Scientist: The target is an NADPH-dependent FMN reductase-like domain-containing protein from Chloroflexota: MKILAIVGSPRPKGNTSYLVDQALQEAAARGLETEKIILTKYRVNPCQGHENCASFSACKQADDVPMILDKFINADGIILGSPVYYYNMTAQMKAFVDRNYFLYTHGIPNKLFCAGLIVIGGGAGLEPATRALRRFVKLSADIPDDRIVTLTGYASKPGEVKSDPSLIEEARKLGARLADILTSARSPKSL

The starting design is a 63-residue minibinder: NEEEELFRHFLDQMQHALARAADPSLSPEDRRKAAEGAEVLARRASWAELRKRGLITESDTPN

This is the structural model for those sequences.
Amino acid sequence: MKILAIVGSPRPKGNTSYLVDQALQEAAARGLETEKIILTKYRVNPCQGHENCASFSACKQADDVPMILDKFINADGIILGSPVYYYNMTAQMKAFVDRNYFLYTHGIPNKLFCAGLIVIGGGAGLEPATRALRRFVKLSADIPDDRIVTLTGYASKPGEVKSDPSLIEEARKLGARLADILTSARSPKSL
Amino acid sequence: NEEEELFRHFLDQMQHALARAADPSLSPEDRRKAAEGAEVLARRASWAELRKRGLITESDTPN
Repeated sequence: MKILAIVGSPRPKGNTSYLVDQALQEAAARGLETEKIILTKYRVNPCQGHENCASFSACKQADDVPMILDKFINADGIILGSPVYYYNMTAQMKAFVDRNYFLYTHGIPNKLFCAGLIVIGGGAGLEPATRALRRFVKLSADIPDDRIVTLTGYASKPGEVKSDPSLIEEARKLGARLADILTSARSPKSL
Repeated sequence: NEEEELFRHFLDQMQHALARAADPSLSPEDRRKAAEGAEVLARRASWAELRKRGLITESDTPN
């Protein structure tokens, strides 16, 4: 079983990416396959709203999103990691979210069973950003709240989370919880 | 209401999958995959409707 992490931070070595690494390392230690995509390392253009999208065999935009969507529909669990920019997810994450319109218009479901949300920022923006990501997860796969694991945290300076053992431990617990959810699904006799 | 929005979303997505399953310009394999996708989406729409009516809880929902 595989967990795909999508990181919306424009800073590949930033706080969000580091906490996602901690979660993925814990899931991998528990026997899961893991992959991390840092969106800013790829060509992820905003959706162009093509009126005839459903009639195209592939999106007309020749960027990296079709490959990312293929990984997305084949993952068993997802981690969405985003800093808070202006009370929401980053523009990078939102571009990926919006490109899911192709899957919608083509009636292509994913198989996600659980999700992790890692949302890092300062103050009032944490809750609305988390809610937006949760709503995307619900619309993608009808994942119940008891299979959505959320970490919110306060950090602003690059690398600041490396000196925060509480946030690191919570990121590891998020990875452990997702691994437990997925492994319990393979064992229907478990309570 | 969140369950009503989920129901409408999955129902609309299912309709897109059904249209592709019936599209003769697609390969038989692509039409079969679209039909399989429509089944997944139909179940998701059905579960959201049942939760909206209070007949099941969110924790009762399989994927």

How does it sit?

Colleague: Its first helix lies across the target's Tyr104 to Gly107 and Leu139, with acidic residues reaching Arg134 and Arg135. Its second helix meets Pro109 and Asp142, and its tail reaches Lys138 and Phe113. Any residue numbered above 63 is the target's. All the structures and effects here are computed predictions, not measurements.

Scientist: Tell me whether Q13N+R44K raises binding.

Colleague: It doesn't; predicted binding falls sharply. In the starting design, our parent for now, Gln13 hydrogen-bonds to the backbone of Leu103 and Ile108, and Arg44 to that of Asn110 and Ser140. The variant can't be placed reliably, so its contacts can't tell us which change matters.

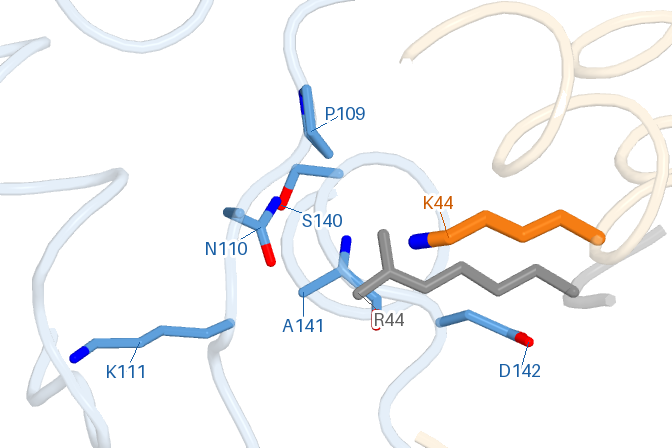
R44K near target Asn110, Ser140 and Asp142, with the old side chain gray, the new one orange and target residues blue. Each close-up shows one of several predicted models, with close polar atoms joined by dashes; the description keeps to bonds found in a majority of the models.

Scientist: What happens to binding with E5Y+Q13L?

Colleague: It is predicted to decrease. Tyr5 trades a salt bridge with Arg135 for packing against Leu139. Leu13 still rests on Tyr104 and Gly107 but cannot make glutamine's hydrogen bonds. Glu2 also loses its bridge to Arg134, so several losses could contribute.

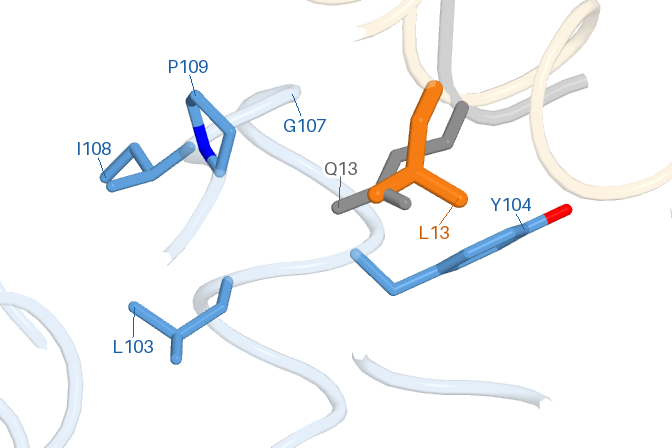
Q13L beside target Leu103, Tyr104, Gly107 and Ile108.

Scientist: Is F10D+H16I bad news for binding?

Colleague: Yes, predicted binding suffers badly, and no dependable pose emerges. The parent's Phe10 covers Leu139, Ala141 and Asp142, where an aspartate would plausibly be repelled. Isoleucine's side chain also can't replace His16's hydrogen bond to the Thr105 backbone.

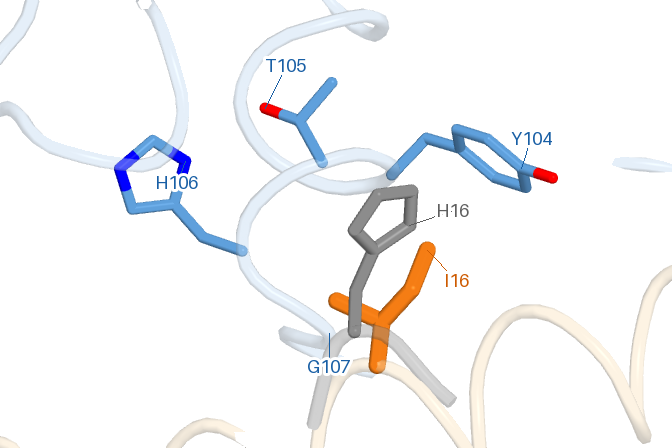
H16I beside target Tyr104, Thr105 and His106.

Scientist: Does T61S raise binding?

Colleague: It doesn't; predicted binding is essentially flat, so the parent stays. Thr61, in the tail, only grazes Asp142 and Arg147, and serine still brushes Arg147. The missing methyl group apparently does little.

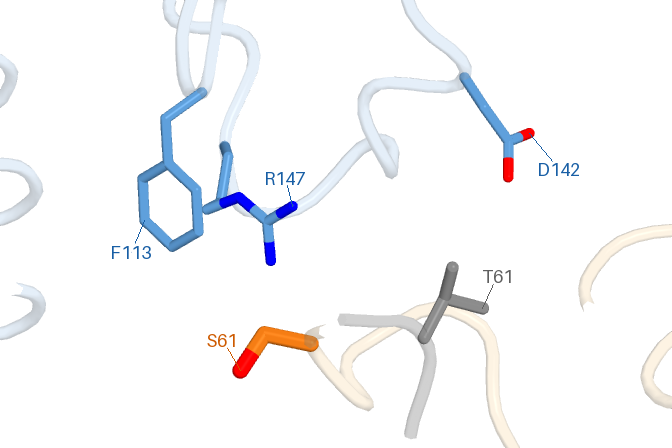
T61S near target Asp142 and Arg147.

Scientist: Suppose we introduce R44K alone. What happens?

Colleague: Predicted binding decreases steeply. Arg44, on the second helix, bonds to the Asn110 and Ser140 backbone while lying against Ala141 and Asp142. Lysine instead bonds to the Ala141 backbone. The charge is unchanged, so arginine's reach and broad hydrogen-bonding head probably matter.

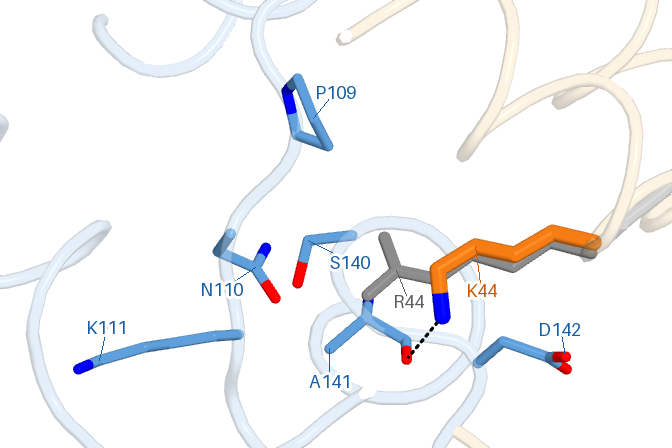
R44K among target Asn110, Ser140, Ala141 and Asp142.

Scientist: Does L41A+R44S hurt binding?

Colleague: Yes, heavily, in the prediction. Ala41 gives up leucine's packing on Gly107 and Pro109. Ser44 hydrogen-bonds to Asp142 but seems too short for arginine's backbone partners. That fits the lysine result, though Ala41 may share the blame.

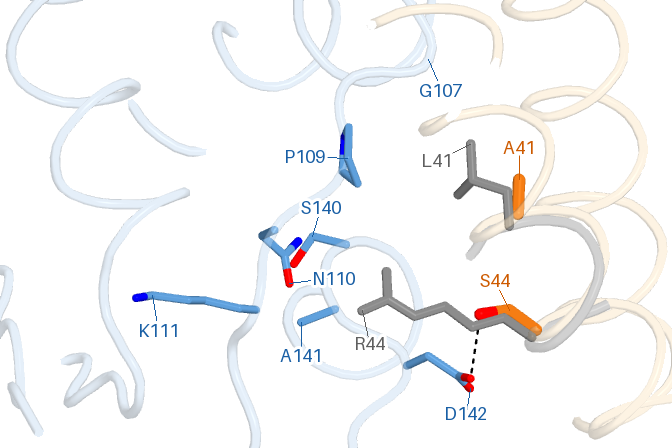
L41A+R44S near target Gly107, Pro109, Asn110 and Asp142.

Scientist: Say whether L11R+H16N raises binding.

Colleague: It does in the prediction, and this becomes the parent. Position 11 makes no lasting target contact either way. Asn16 stays against Thr105 and hydrogen-bonds to the backbone of Tyr104, where histidine used that of Thr105. The compact amide may fit better, but neither change is tested alone.

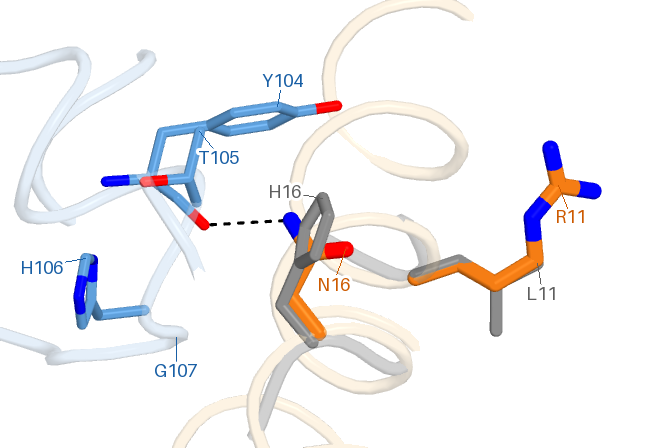
L11R+H16N, with target Tyr104, Thr105 and His106.

Scientist: What does R20E do to binding?

Colleague: Predicted binding drops sharply, leaving no trustworthy pose. Arg20, further along the first helix, lies against His106. Glutamate is shorter and oppositely charged, and either difference could be responsible.

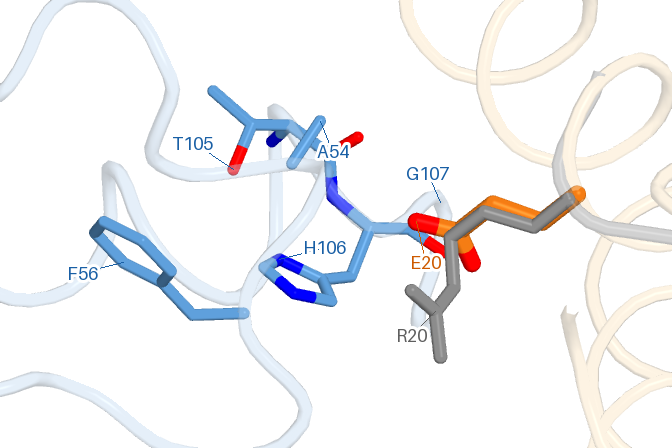
R20E laid onto the parent's pose, near target Ala54, Phe56 and His106.

Scientist: Is E5F+R20G bad news?

Colleague: Yes, predicted binding suffers greatly. Phe5, like tyrosine earlier, leaves Arg135 for Leu139, and the Glu2 bridge to Arg134 goes again. Gly20 has no side chain to lay against His106, and glycine tends to loosen helices.

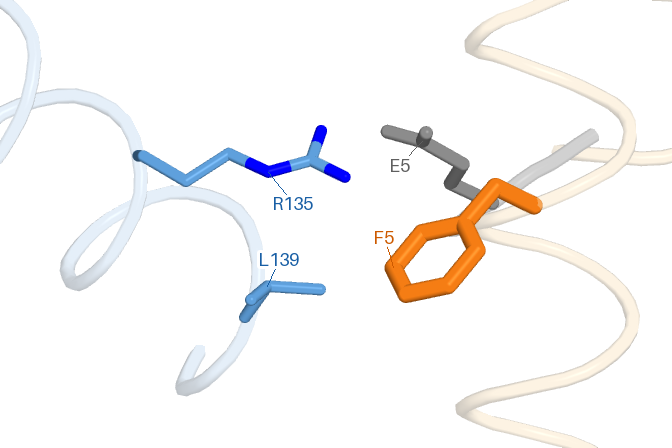
E5F near target Arg135 and Leu139.

Scientist: Does Q13M raise binding?

Colleague: It does, as modelled, and it is carried forward. Methionine gives up glutamine's backbone hydrogen bonds but keeps the packing on Tyr104 and Gly107, while binder Asp12 gains a hydrogen bond to Tyr104. So the old bonds are dispensable, and a flexible nonpolar chain seems to suit this spot. The earlier leucine variant may have suffered from branching or from E5Y.

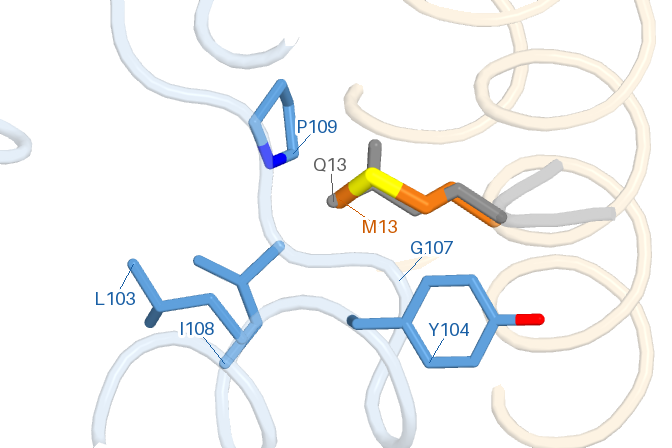
Q13M beside target Leu103, Tyr104, Gly107 and Ile108.

Scientist: If we introduce E2P+L6Q, what happens?

Colleague: Binding is expected to decrease. Pro2 forfeits salt bridges to Arg134 and Lys138. Gln6 replaces packing on Lys138 and Leu139 with hydrogen bonds to the Lys138 backbone and Asp142, and Phe10 slips off Leu139 and Ala141. The new polar contacts apparently don't repay those losses.

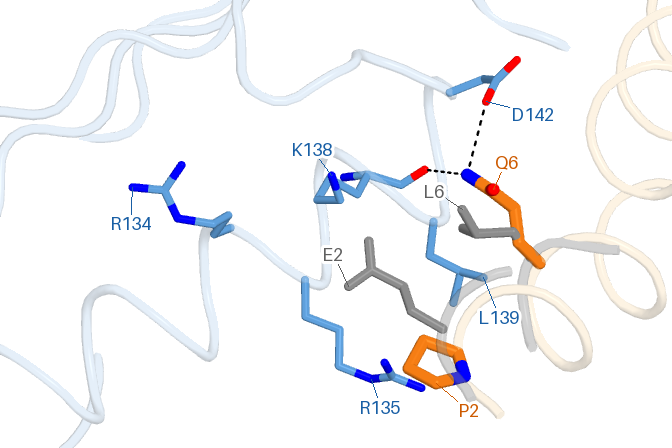
E2P+L6Q near target Arg134, Lys138, Leu139 and Asp142.

Scientist: Is L6V+R51V bad for binding?

Colleague: Yes, predicted binding suffers. The shorter Val6 touches Leu139 and Asp142 but no longer Lys138, and Val51 loses arginine's salt bridge to Asp142. The binder shifts toward the target's Ala54, Ser55 and Ser57, and Phe10 leaves Leu139.

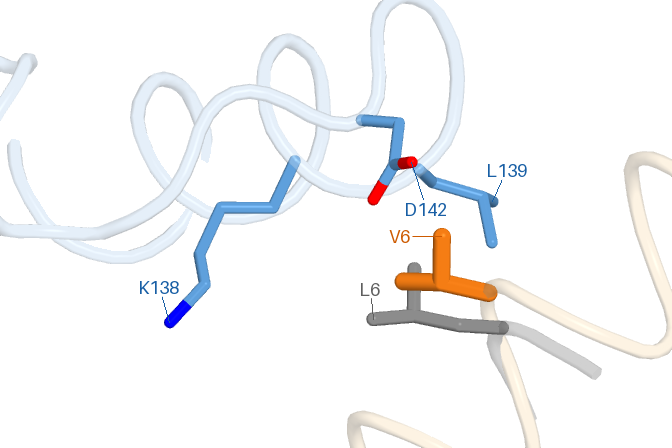
L6V beside target Lys138, Leu139 and Asp142.

Scientist: Tell me whether F10H+N16Q raises binding.

Colleague: It doesn't; it lowers predicted binding. His10 hydrogen-bonds to the Leu139 backbone but loses phenylalanine's broad packing from Leu139 to Asp142. Gln16 rests on Thr105 and His106 without asparagine's bond to Tyr104, perhaps because it is too long.

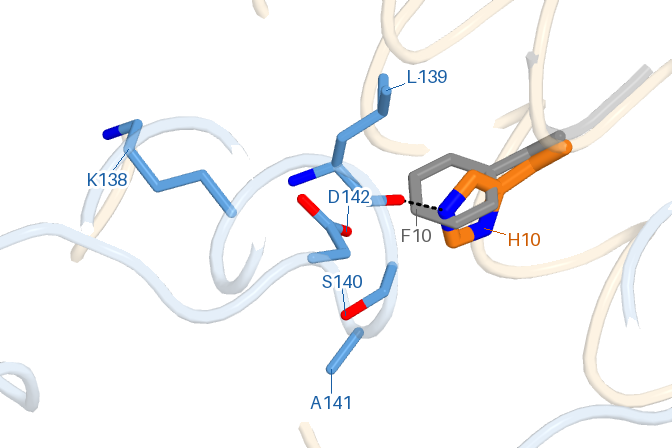
F10H beside target Leu139, Ser140, Ala141 and Asp142.

Scientist: And what happens with E5R+R51D?

Colleague: Predicted binding decreases a great deal. Both charges flip, and both salt bridges go. Arg5 now faces the like-charged Arg135, while Asp51 no longer engages Asp142. Binder Arg44 also loses its hold on Ser140 and Ala141.

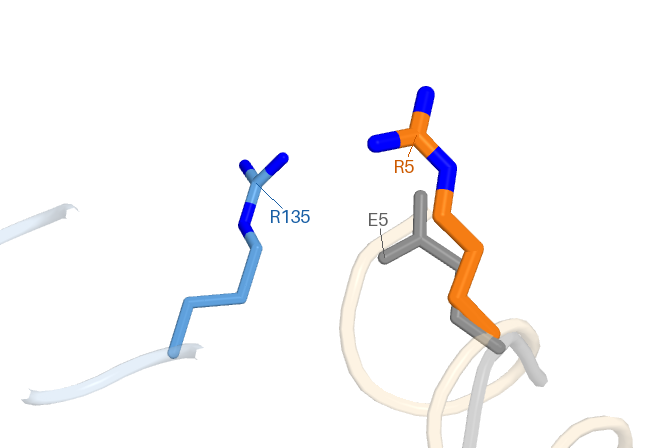
E5R near target Arg135.

Scientist: Is G37A+L41N+W47Y+D60E bad news?

Colleague: No, good news: predicted binding rises, making this the parent. Ala37 packs against Pro109, which glycine hardly reached. Asn41 swaps leucine's packing for a hydrogen bond to the Gly107 backbone. Position 47 still only skims Asp142, and position 60 stays out of steady contact. Binder Asn63 gains a bond to Arg147, while Arg44 loses its bond to Ser140. No single change can be credited.

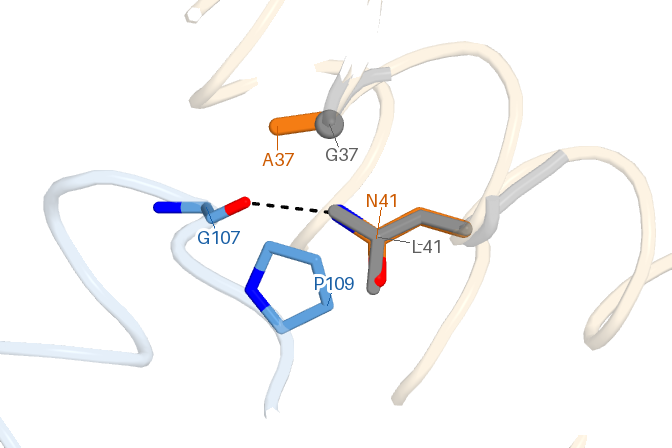
G37A+L41N beside target Gly107 and Pro109.

Scientist: Does A37L raise binding?

Colleague: It doesn't; predicted binding falls sharply. Leucine keeps alanine's contact with Pro109 and adds Ile108, so the contacts don't explain the drop. It may be too bulky for the gap.

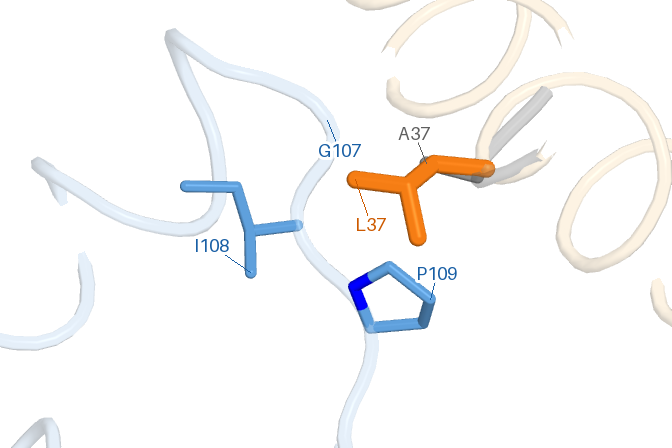
A37L beside target Ile108 and Pro109.

Scientist: Which design comes out best overall?

Colleague: The one carrying L11R+Q13M+H16N+G37A+L41N+W47Y+D60E. It has a confidently modelled interface and is predicted to bind far better than the start: NEEEELFRHFRDMMQNALARAADPSLSPEDRRKAAEAAEVNARRASYAELRKRGLITESETPN

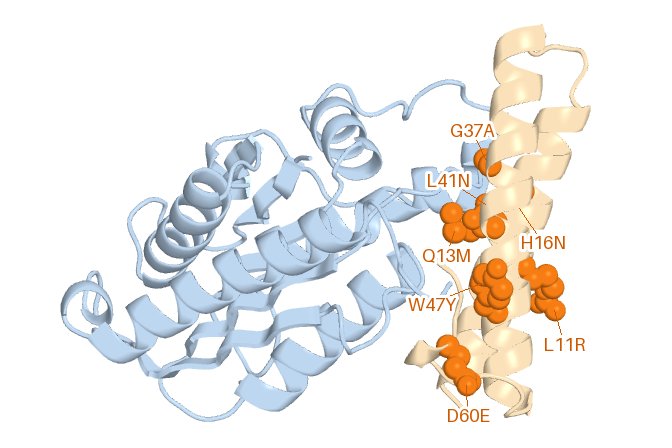
The final complex, with the target pale blue, the binder pale orange and side chains that differ from the start as orange spheres.

Scientist: So what does this target want from a binder?

Colleague: The predictions favor keeping Arg44 against the Asn110 backbone and Arg20 against His106, with flexible, nonpolar methionine at 13 on Tyr104 and small alanine at 37 on Pro109. Single changes support those choices.

Combined changes suggest the rest: nonpolar Leu6 and Phe10 over Leu139, short amides at 16 and 41 for the backbone of Tyr104 and Gly107, glutamates at 2 and 5 facing Arg134 and Arg135, and Arg51 facing Asp142. The predictions argue against reversing those charges, making 6 or 10 polar, putting leucine's bulk at 37, or treating lysine as a stand-in for arginine at 44.